Q: The target is an EnvC family murein hydrolase activator from an unclassified Cupriavidus: SASRPPASSIRLQWPADGRVTAGFSPPASKGLSIAVPANGTVRAAAAGRAIHVGNLRGYGMLVIVKHSDDWLTVYGNLDQPLVTEGAQVSAGQDVGRMGASPSELHFEVRGNGKPVDPAAYLPSRG

The starting binder is a nanobody: QVQLVETGGGLVQPGGSLRLSCTASGFREDFNLMTWYRQAPGKQRELVAVISLRTGKKNYTDSVRGRFTISRDNTKNMVYLQMNSLKPEDTAVYYCNVILEESWGQGTQVTVSS

Here is the predicted structure of the unmutated complex.
């Protein structure tokens, strides 16, 4: 139980390839900021259903994917969603596009409604 | 400060119906998404339904789709969860909240048993 691996109930893949520019540090940061090149797309971290697509105060344009009754992922600061509300998504499917300038994806993982450190559920990068 | 008050729970037989009510104060101008979650004994809290207060769009977890309806009444500033065809598996404390908000009310108990 002292192992570093993420909880057995969800395994995530990285939603974007860029550098993490800000880590999980609640309450200031409830997720990760991940650099994305101009016009870059972001991908679903696991299969699920897009339960919300739209603007939300404090998050900008946002997609929320439900993976199970216990797990949500949040894809914020998007320029344009690439999925419709209610759609099923596959792991790695494009769910959003960033704007014409380089920017940062805001990525959260929610376990049972609570933000958790996404790094615990993502594969090591190197 | 966000204040969340859930009412309308109770004891019902399988196949019965209940209507839960939610008021949320201290943030109504700042938020446009409301949720219902539930927590059964010994389990973690799980998402049940979402409604946009701005657009009225609704989403549900699969286990309740077709049986539960989330709705709002702008004239009374209320959000509801109409629960039909209730099953013992729906037994839980039900909570309303603003999406992604971490502060929770006391919830309202729903018990489905013969």
């Amino acid at each position: 139980s002292a192992s570093r691996p993420p909880a057995s109930s969800i395994r995530l893949q990285w939603p974007a390839d860029g550098r993490v520019t800000a880590g999980f540090s609640p309450p200031a940061s409830k997720g990760l900021s991940i650099a994305v090149p101009a016009n870059g797309t972001v991908r679903a971290a696991a299969a699920g259903r897009a339960i919300h697509v739209g603007n939300l105060r404090g998050y900008g344009m946002l997609v929320i994917v439900k993976h199970s009754d216990d797990w949500l992922t949040v894809y914020g600061n998007l320029d344009q969603p690439l999925v419709t509300e209610g759609a099923q998504v596959s792991a790695g499917q494009d769910v959003g596009r960033m704007g014409a300038s380089p920017s940062e994806l805001h990525f959260e993982v929610r376990g049972n409604g609570k933000p958790v450190d996404p790094a615990a559920y993502l594969p090591s990068r190197g | 400060q966000v204040q969340l008050v859930e009412t309308g729970g109770g004891l019902v037989q399988p196949g019965g119906s209940l209507r839960l009510s939610c008021t949320a104060s201290g943030f109504r101008e700042d938020f446009n998404l409301m949720t219902w979650y539930r927590q059964a004994p010994g389990k973690q809290r799980e998402l049940v339904a979402v409604i946009s207060l701005r657009t009225g769009k609704k989403n549900y977890t699969d286990s309740v789709r077709g049986r539960f309806t989330i709705s709002r009444d702008n004239t009374k500033n209320m959000v509801y969860l109409q629960m039909n065809s209730l099953k013992p598996e729906d037994t839980a404390v039900y909570y309303c909240n603003v999406i992604l908000e971490e502060s929770w009310g006391q919830g309202t108990q729903v018990t489905v048993s013969s």

How does it sit?

A: All structures and outcomes here are computed predictions, with no experimental testing. Numbering runs sequentially along each chain, without an antibody scheme.

In CDR3, I99 and L100 rest against target L56, Y59, I64 and V74, while E102 pairs with target K30. CDR1 meets target H52, L56 and R57, CDR2 reaches target I51 and E85, and the framework lies along target D69, N112 and G113.

Q: The first round combines N32Q and L100H. Binder N32 touches target L56, and binder L100 contacts target Y59, V74 and R110. Does the pair hurt or help?

A: It hurts predicted binding badly, so the starting design stays. No reliable pose emerges. Polar histidine may suit the leucine's greasy site poorly, but neither substitution is isolated.

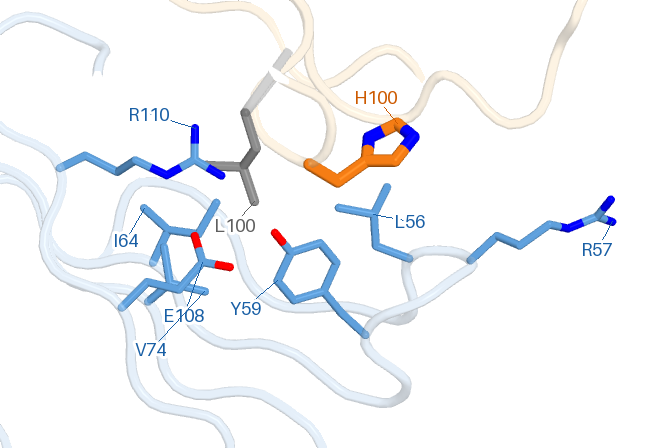
L100H near target L56, Y59, V74 and R110, with the old side chain gray, the new one orange and target residues blue. Here and below, any dashes link polar atoms that lie close in one sampled model; the text follows the consensus of the predictions, so the two can differ.

Q: Binder S52, in CDR2, has no stable contact. Does S52D improve complementarity?

A: No, predicted binding worsens, and serine stays. The aspartate only grazes target H52, perhaps too little to repay bringing a charge to the interface.

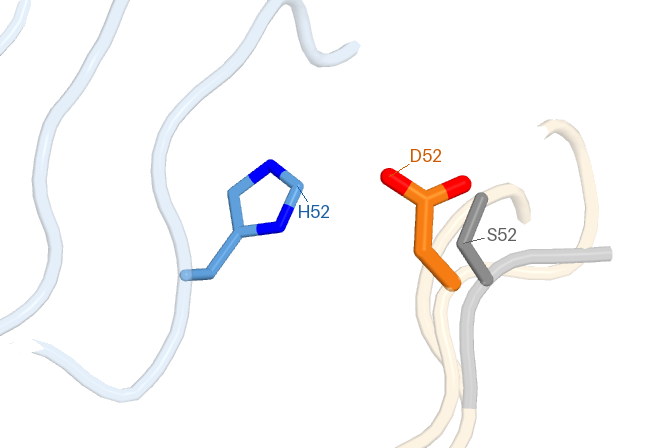
S52D beside target H52.

Q: Binder D30 forms a salt bridge with target R57, and binder K57 touches target E85. Can I order D30S with K57G without losing binding?

A: Yes, binding is expected to hold steady, though the pair isn't adopted. S30 still touches target R57 without the bridge, and G57 has no lasting contact. Both lost interactions seem dispensable.

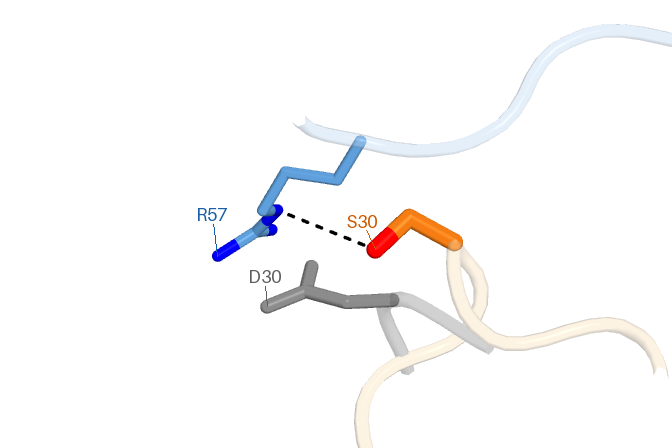
D30S beside target R57, with the old binder laid onto the new pose.

Q: Binder N32, in CDR1, leans on target L56. How does N32D look?

A: Promising: predicted binding improves, making this the best design so far. D32 touches the same leucine, so the contacts don't explain the gain.

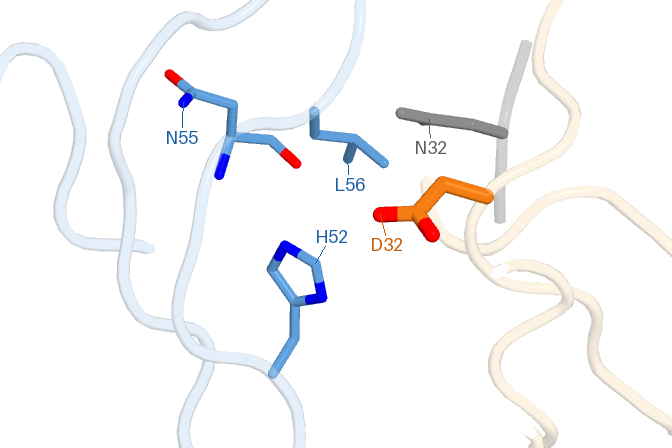
N32D with target H52, N55 and L56.

Q: Binder K57 meets target E85, while binder E102 bridges to target K30 and touches P115. If I introduce K57G and E102D, does binding go down?

A: No, it is predicted to rise, and both substitutions carry forward. G57 loses its contact, while D102 keeps its partners and adds a salt bridge to target R110. The shorter acid plausibly fits between the two positive groups, though this round can't apportion credit.

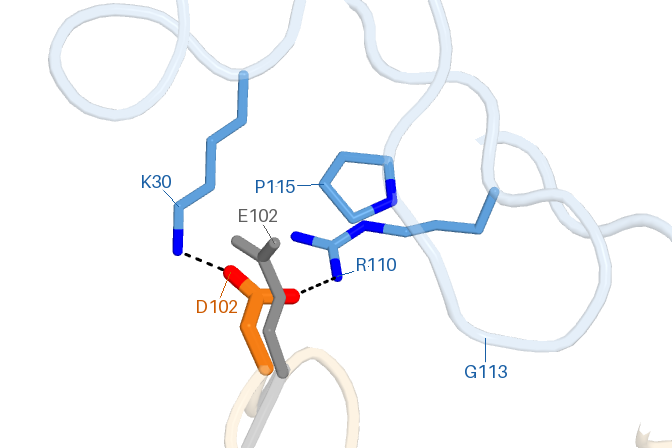
E102D with target K30, R110, G113 and P115.

Q: Binder D32 now brushes target H52, N55 and L56, and binder N59 rests on target I51. Do D32Q and N59Q together hurt or help?

A: Neither, in the prediction, so they aren't kept. Q32 lies against target H52 and L56, and Q59 stays on target I51. Binder L33 gains target I51 while binder I99 loses target L56, changes that may offset each other.

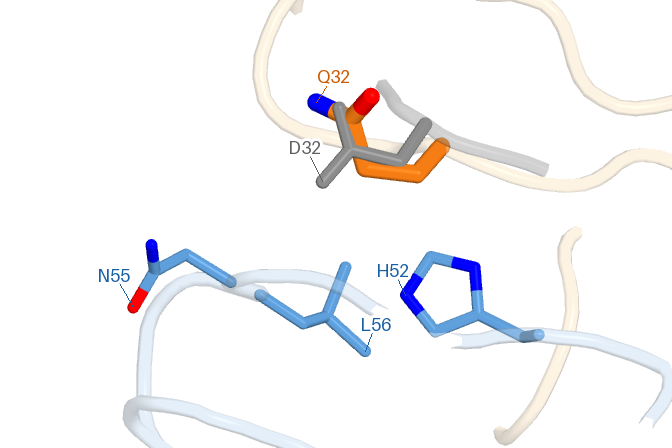
D32Q with target H52, N55 and L56.

Q: Binder L100 nestles among target L56, Y59, I64, V74 and R110, with a backbone hydrogen bond to that arginine. Does L100Y improve the fit?

A: No, modelled binding worsens sharply, and leucine stays. Tyrosine keeps the hydrogen bond but packs only against target L56 and Y59. Binder I99 gains a backbone bond to target R110 but loses L56, and binder D102 loses target K30. The ring is probably too large, shifting the loop.

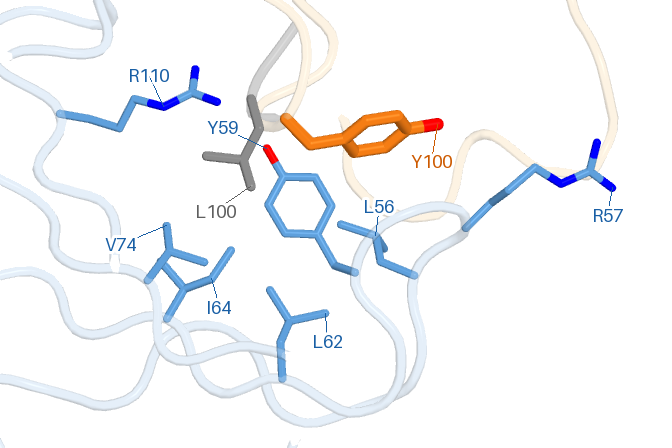
L100Y among target L56, Y59, I64, V74 and R110.

Q: Binder S52 now grazes target E85. Can I safely order S52D in this background?

A: No, binding is predicted to drop, so it is set aside again. D52 hydrogen bonds to target H52 but sits near target E85. Repulsion between the acids likely outweighs the new bond.

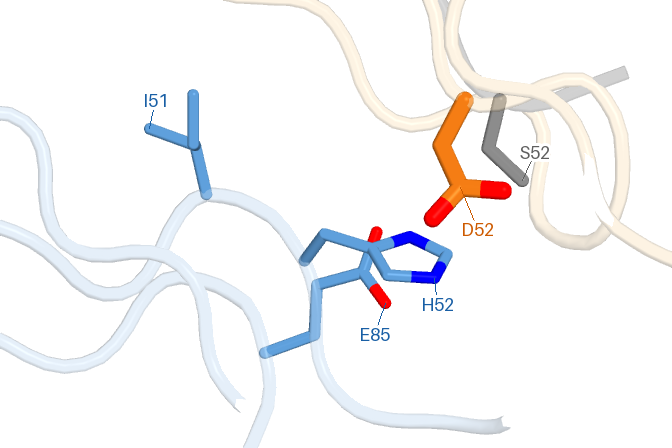
S52D with target I51, H52 and E85.

Q: Binder R28, in CDR1, has no consistent partner. How does R28D look?

A: Unremarkable, with computed binding unchanged, and arginine stays. D28 finds no partner either, which may be why reversing the charge matters so little.

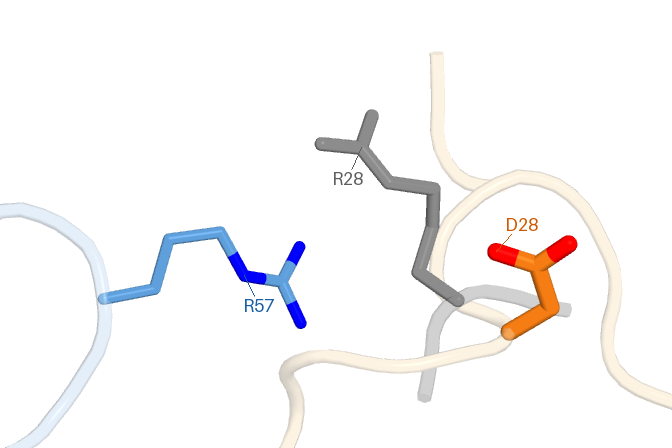
R28D with target R57.

Q: Binder D32 skims target H52, N55 and L56, while binder D102 bridges target K30 and R110 and touches P115. If I introduce D32L and D102A, does binding fall?

A: Yes, steeply in the prediction, and both are discarded. L32 settles against target H52 and L56, but A102 merely brushes target K30, and binder I99 loses target L56. Losing both salt bridges is a likely cause, although D32L may contribute.

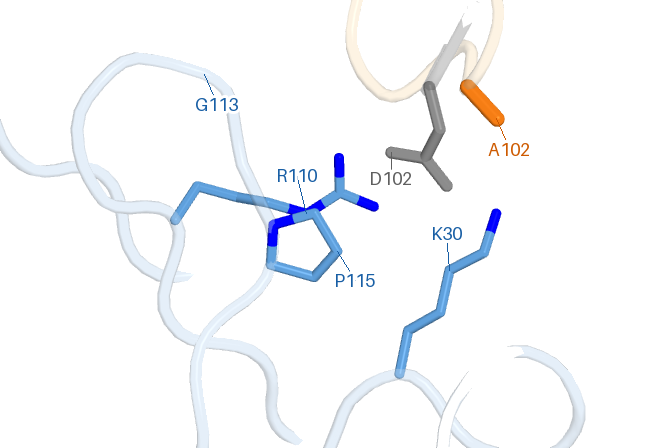
D102A with target K30, R110, G113 and P115.

Q: Binder S52 lightly touches target E85, and binder D102 holds those two bridges. Does S52G with D102E hurt or help?

A: It hurts predicted binding, so neither is kept. G52 makes no stable contact, and E102 retains target K30 and P115 but misses R110. The longer acid may place its charge less well, though glycine's flexibility could also cost something.

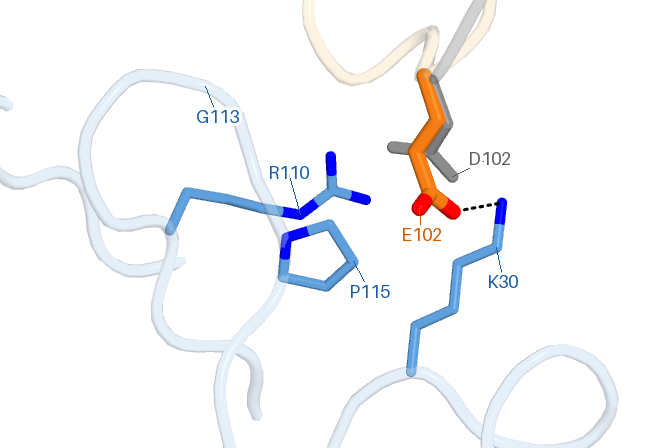
D102E with target K30, R110, G113 and P115.

Q: Does D102N alone improve complementarity, where the aspartate pairs with target K30 and R110?

A: No, predicted binding weakens, and aspartate stays. N102 touches target K30 and P115 and hydrogen bonds to R110, but forms no salt bridges. Since asparagine is nearly the same shape, the charge itself appears to matter.

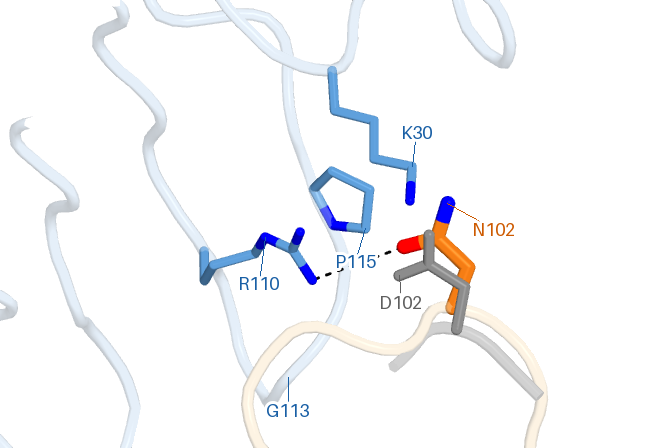
D102N with target K30, R110, G113 and P115.

Q: Binder L33, in CDR1, rests against target H52. Can I order L33V without worrying?

A: Yes, binding is expected to improve, and V33 joins the best design so far. Valine touches the same histidine, so the contacts offer no explanation. A compact, branched side chain may simply sit more comfortably.

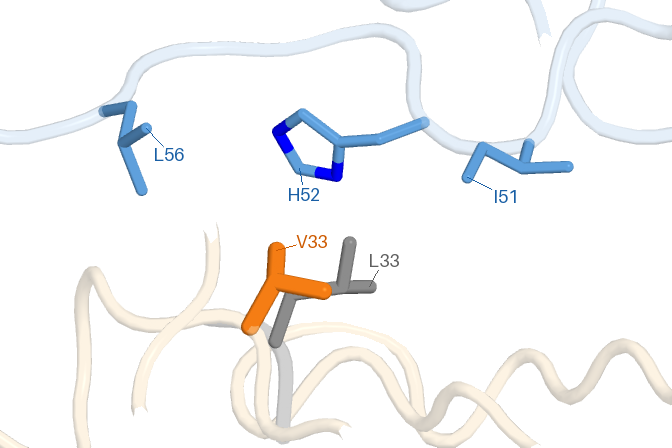
L33V with target I51, H52 and L56.

Q: Binder I99 lies against target L56, I64 and L72. How does I99Y look?

A: Very poor: predicted binding deteriorates greatly, and isoleucine stays. There is no trustworthy pose to read contacts from, but this aliphatic patch may lack room for a ring with a polar tip.

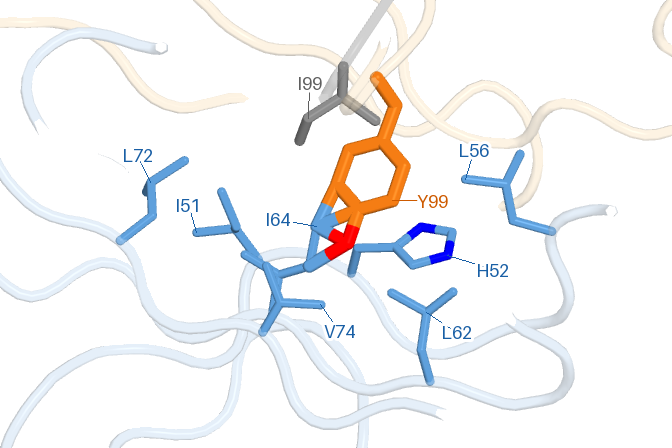
I99Y among target L56, I64, L72 and V74.

Q: Binder R28 now touches target R57. If I introduce R28D here, does binding go down?

A: No, it holds steady in the prediction, and the substitution isn't adopted. D28 makes no lasting contact despite its opposite charge to target R57, suggesting this position contributes little.

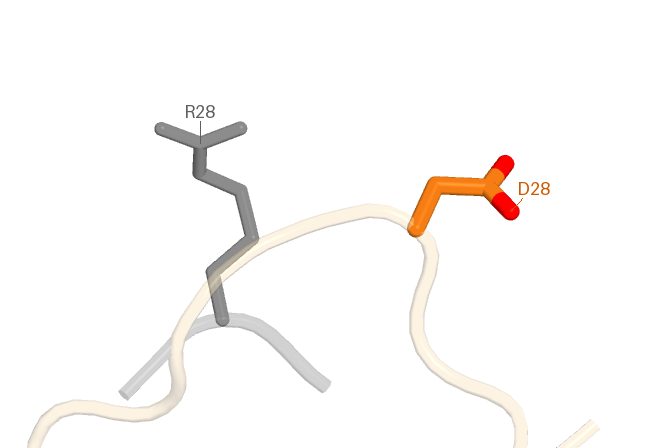
R28D with the old binder laid onto the new pose and no target residue near enough to draw.

Q: Binder S52 grazes target H52 and E85, and binder I99 contacts target L56, I64 and L72. Do S52T and I99L hurt or help?

A: Together they hurt modelled binding, and both are dropped. T52 hydrogen bonds to target E85, but L99 keeps only target I64. Leucine's different branching may cover the patch less well, though the two effects aren't separated.

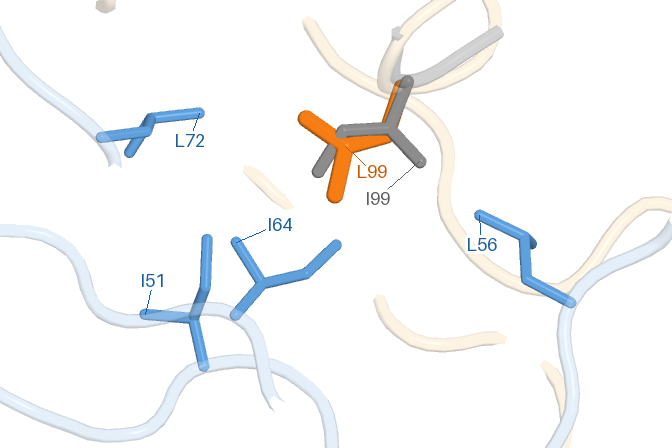
I99L with target I51, L56, I64 and L72.

Q: Binder T55, in CDR2, hydrogen bonds to target E85, and binder L100 sits among target L56, Y59, I64, V74 and R110. Do T55W and L100V improve complementarity?

A: No, predicted binding is far weaker, so neither stays. W55 trades the hydrogen bond for contact with target G54. V100 packs only against target L56 and Y59, its backbone bonding to K30 instead of R110. Binder I99 gains a backbone bond to target R110 but loses L56, and binder D102 loses target K30. Valine may be too short to seat the loop, though tryptophan could share the blame.

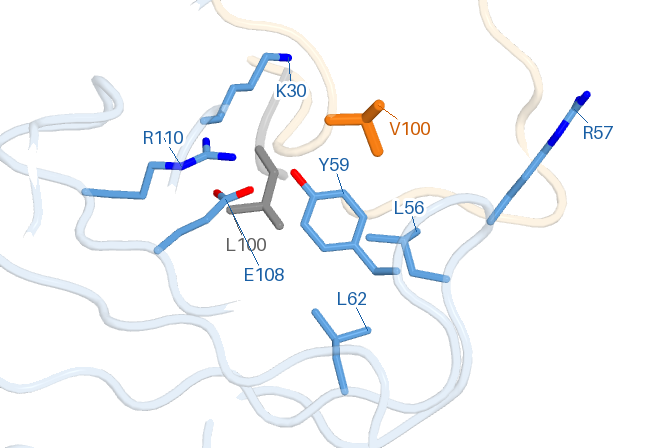
L100V with target K30, L56, Y59 and R110.

Q: Which design comes out best overall?

A: The one carrying N32D, L33V, K57G and E102D, with a confidently modelled interface and far better predicted binding than the start: QVQLVETGGGLVQPGGSLRLSCTASGFREDFDVMTWYRQAPGKQRELVAVISLRTGGKNYTDSVRGRFTISRDNTKNMVYLQMNSLKPEDTAVYYCNVILEDSWGQGTQVTVSS

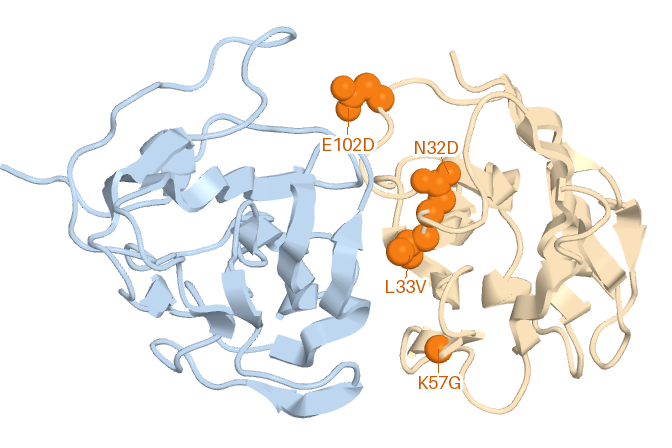
The final complex, with the target pale blue, the binder pale orange and side chains that differ from the start as orange spheres.

Q: What does this target want from a binder?

A: The predictions favor a closely fitted CDR3. Binder I99 and L100 cover the hydrophobic patch around target L56, Y59, I64, L72 and V74, and a short acid, binder D102, reaches both target K30 and R110. In CDR1 they favor compact V33, and D32 over asparagine, for less evident reasons. Framework contacts with target D69, N112 and G113 persist, but their importance is unprobed.

They disfavor tyrosine at binder positions 99 and 100, removing the charge at 102, and aspartate at 52 near target E85. Paired substitutions also suggest caution about subtler reshaping of 99 and 100, or lengthening the acid at 102.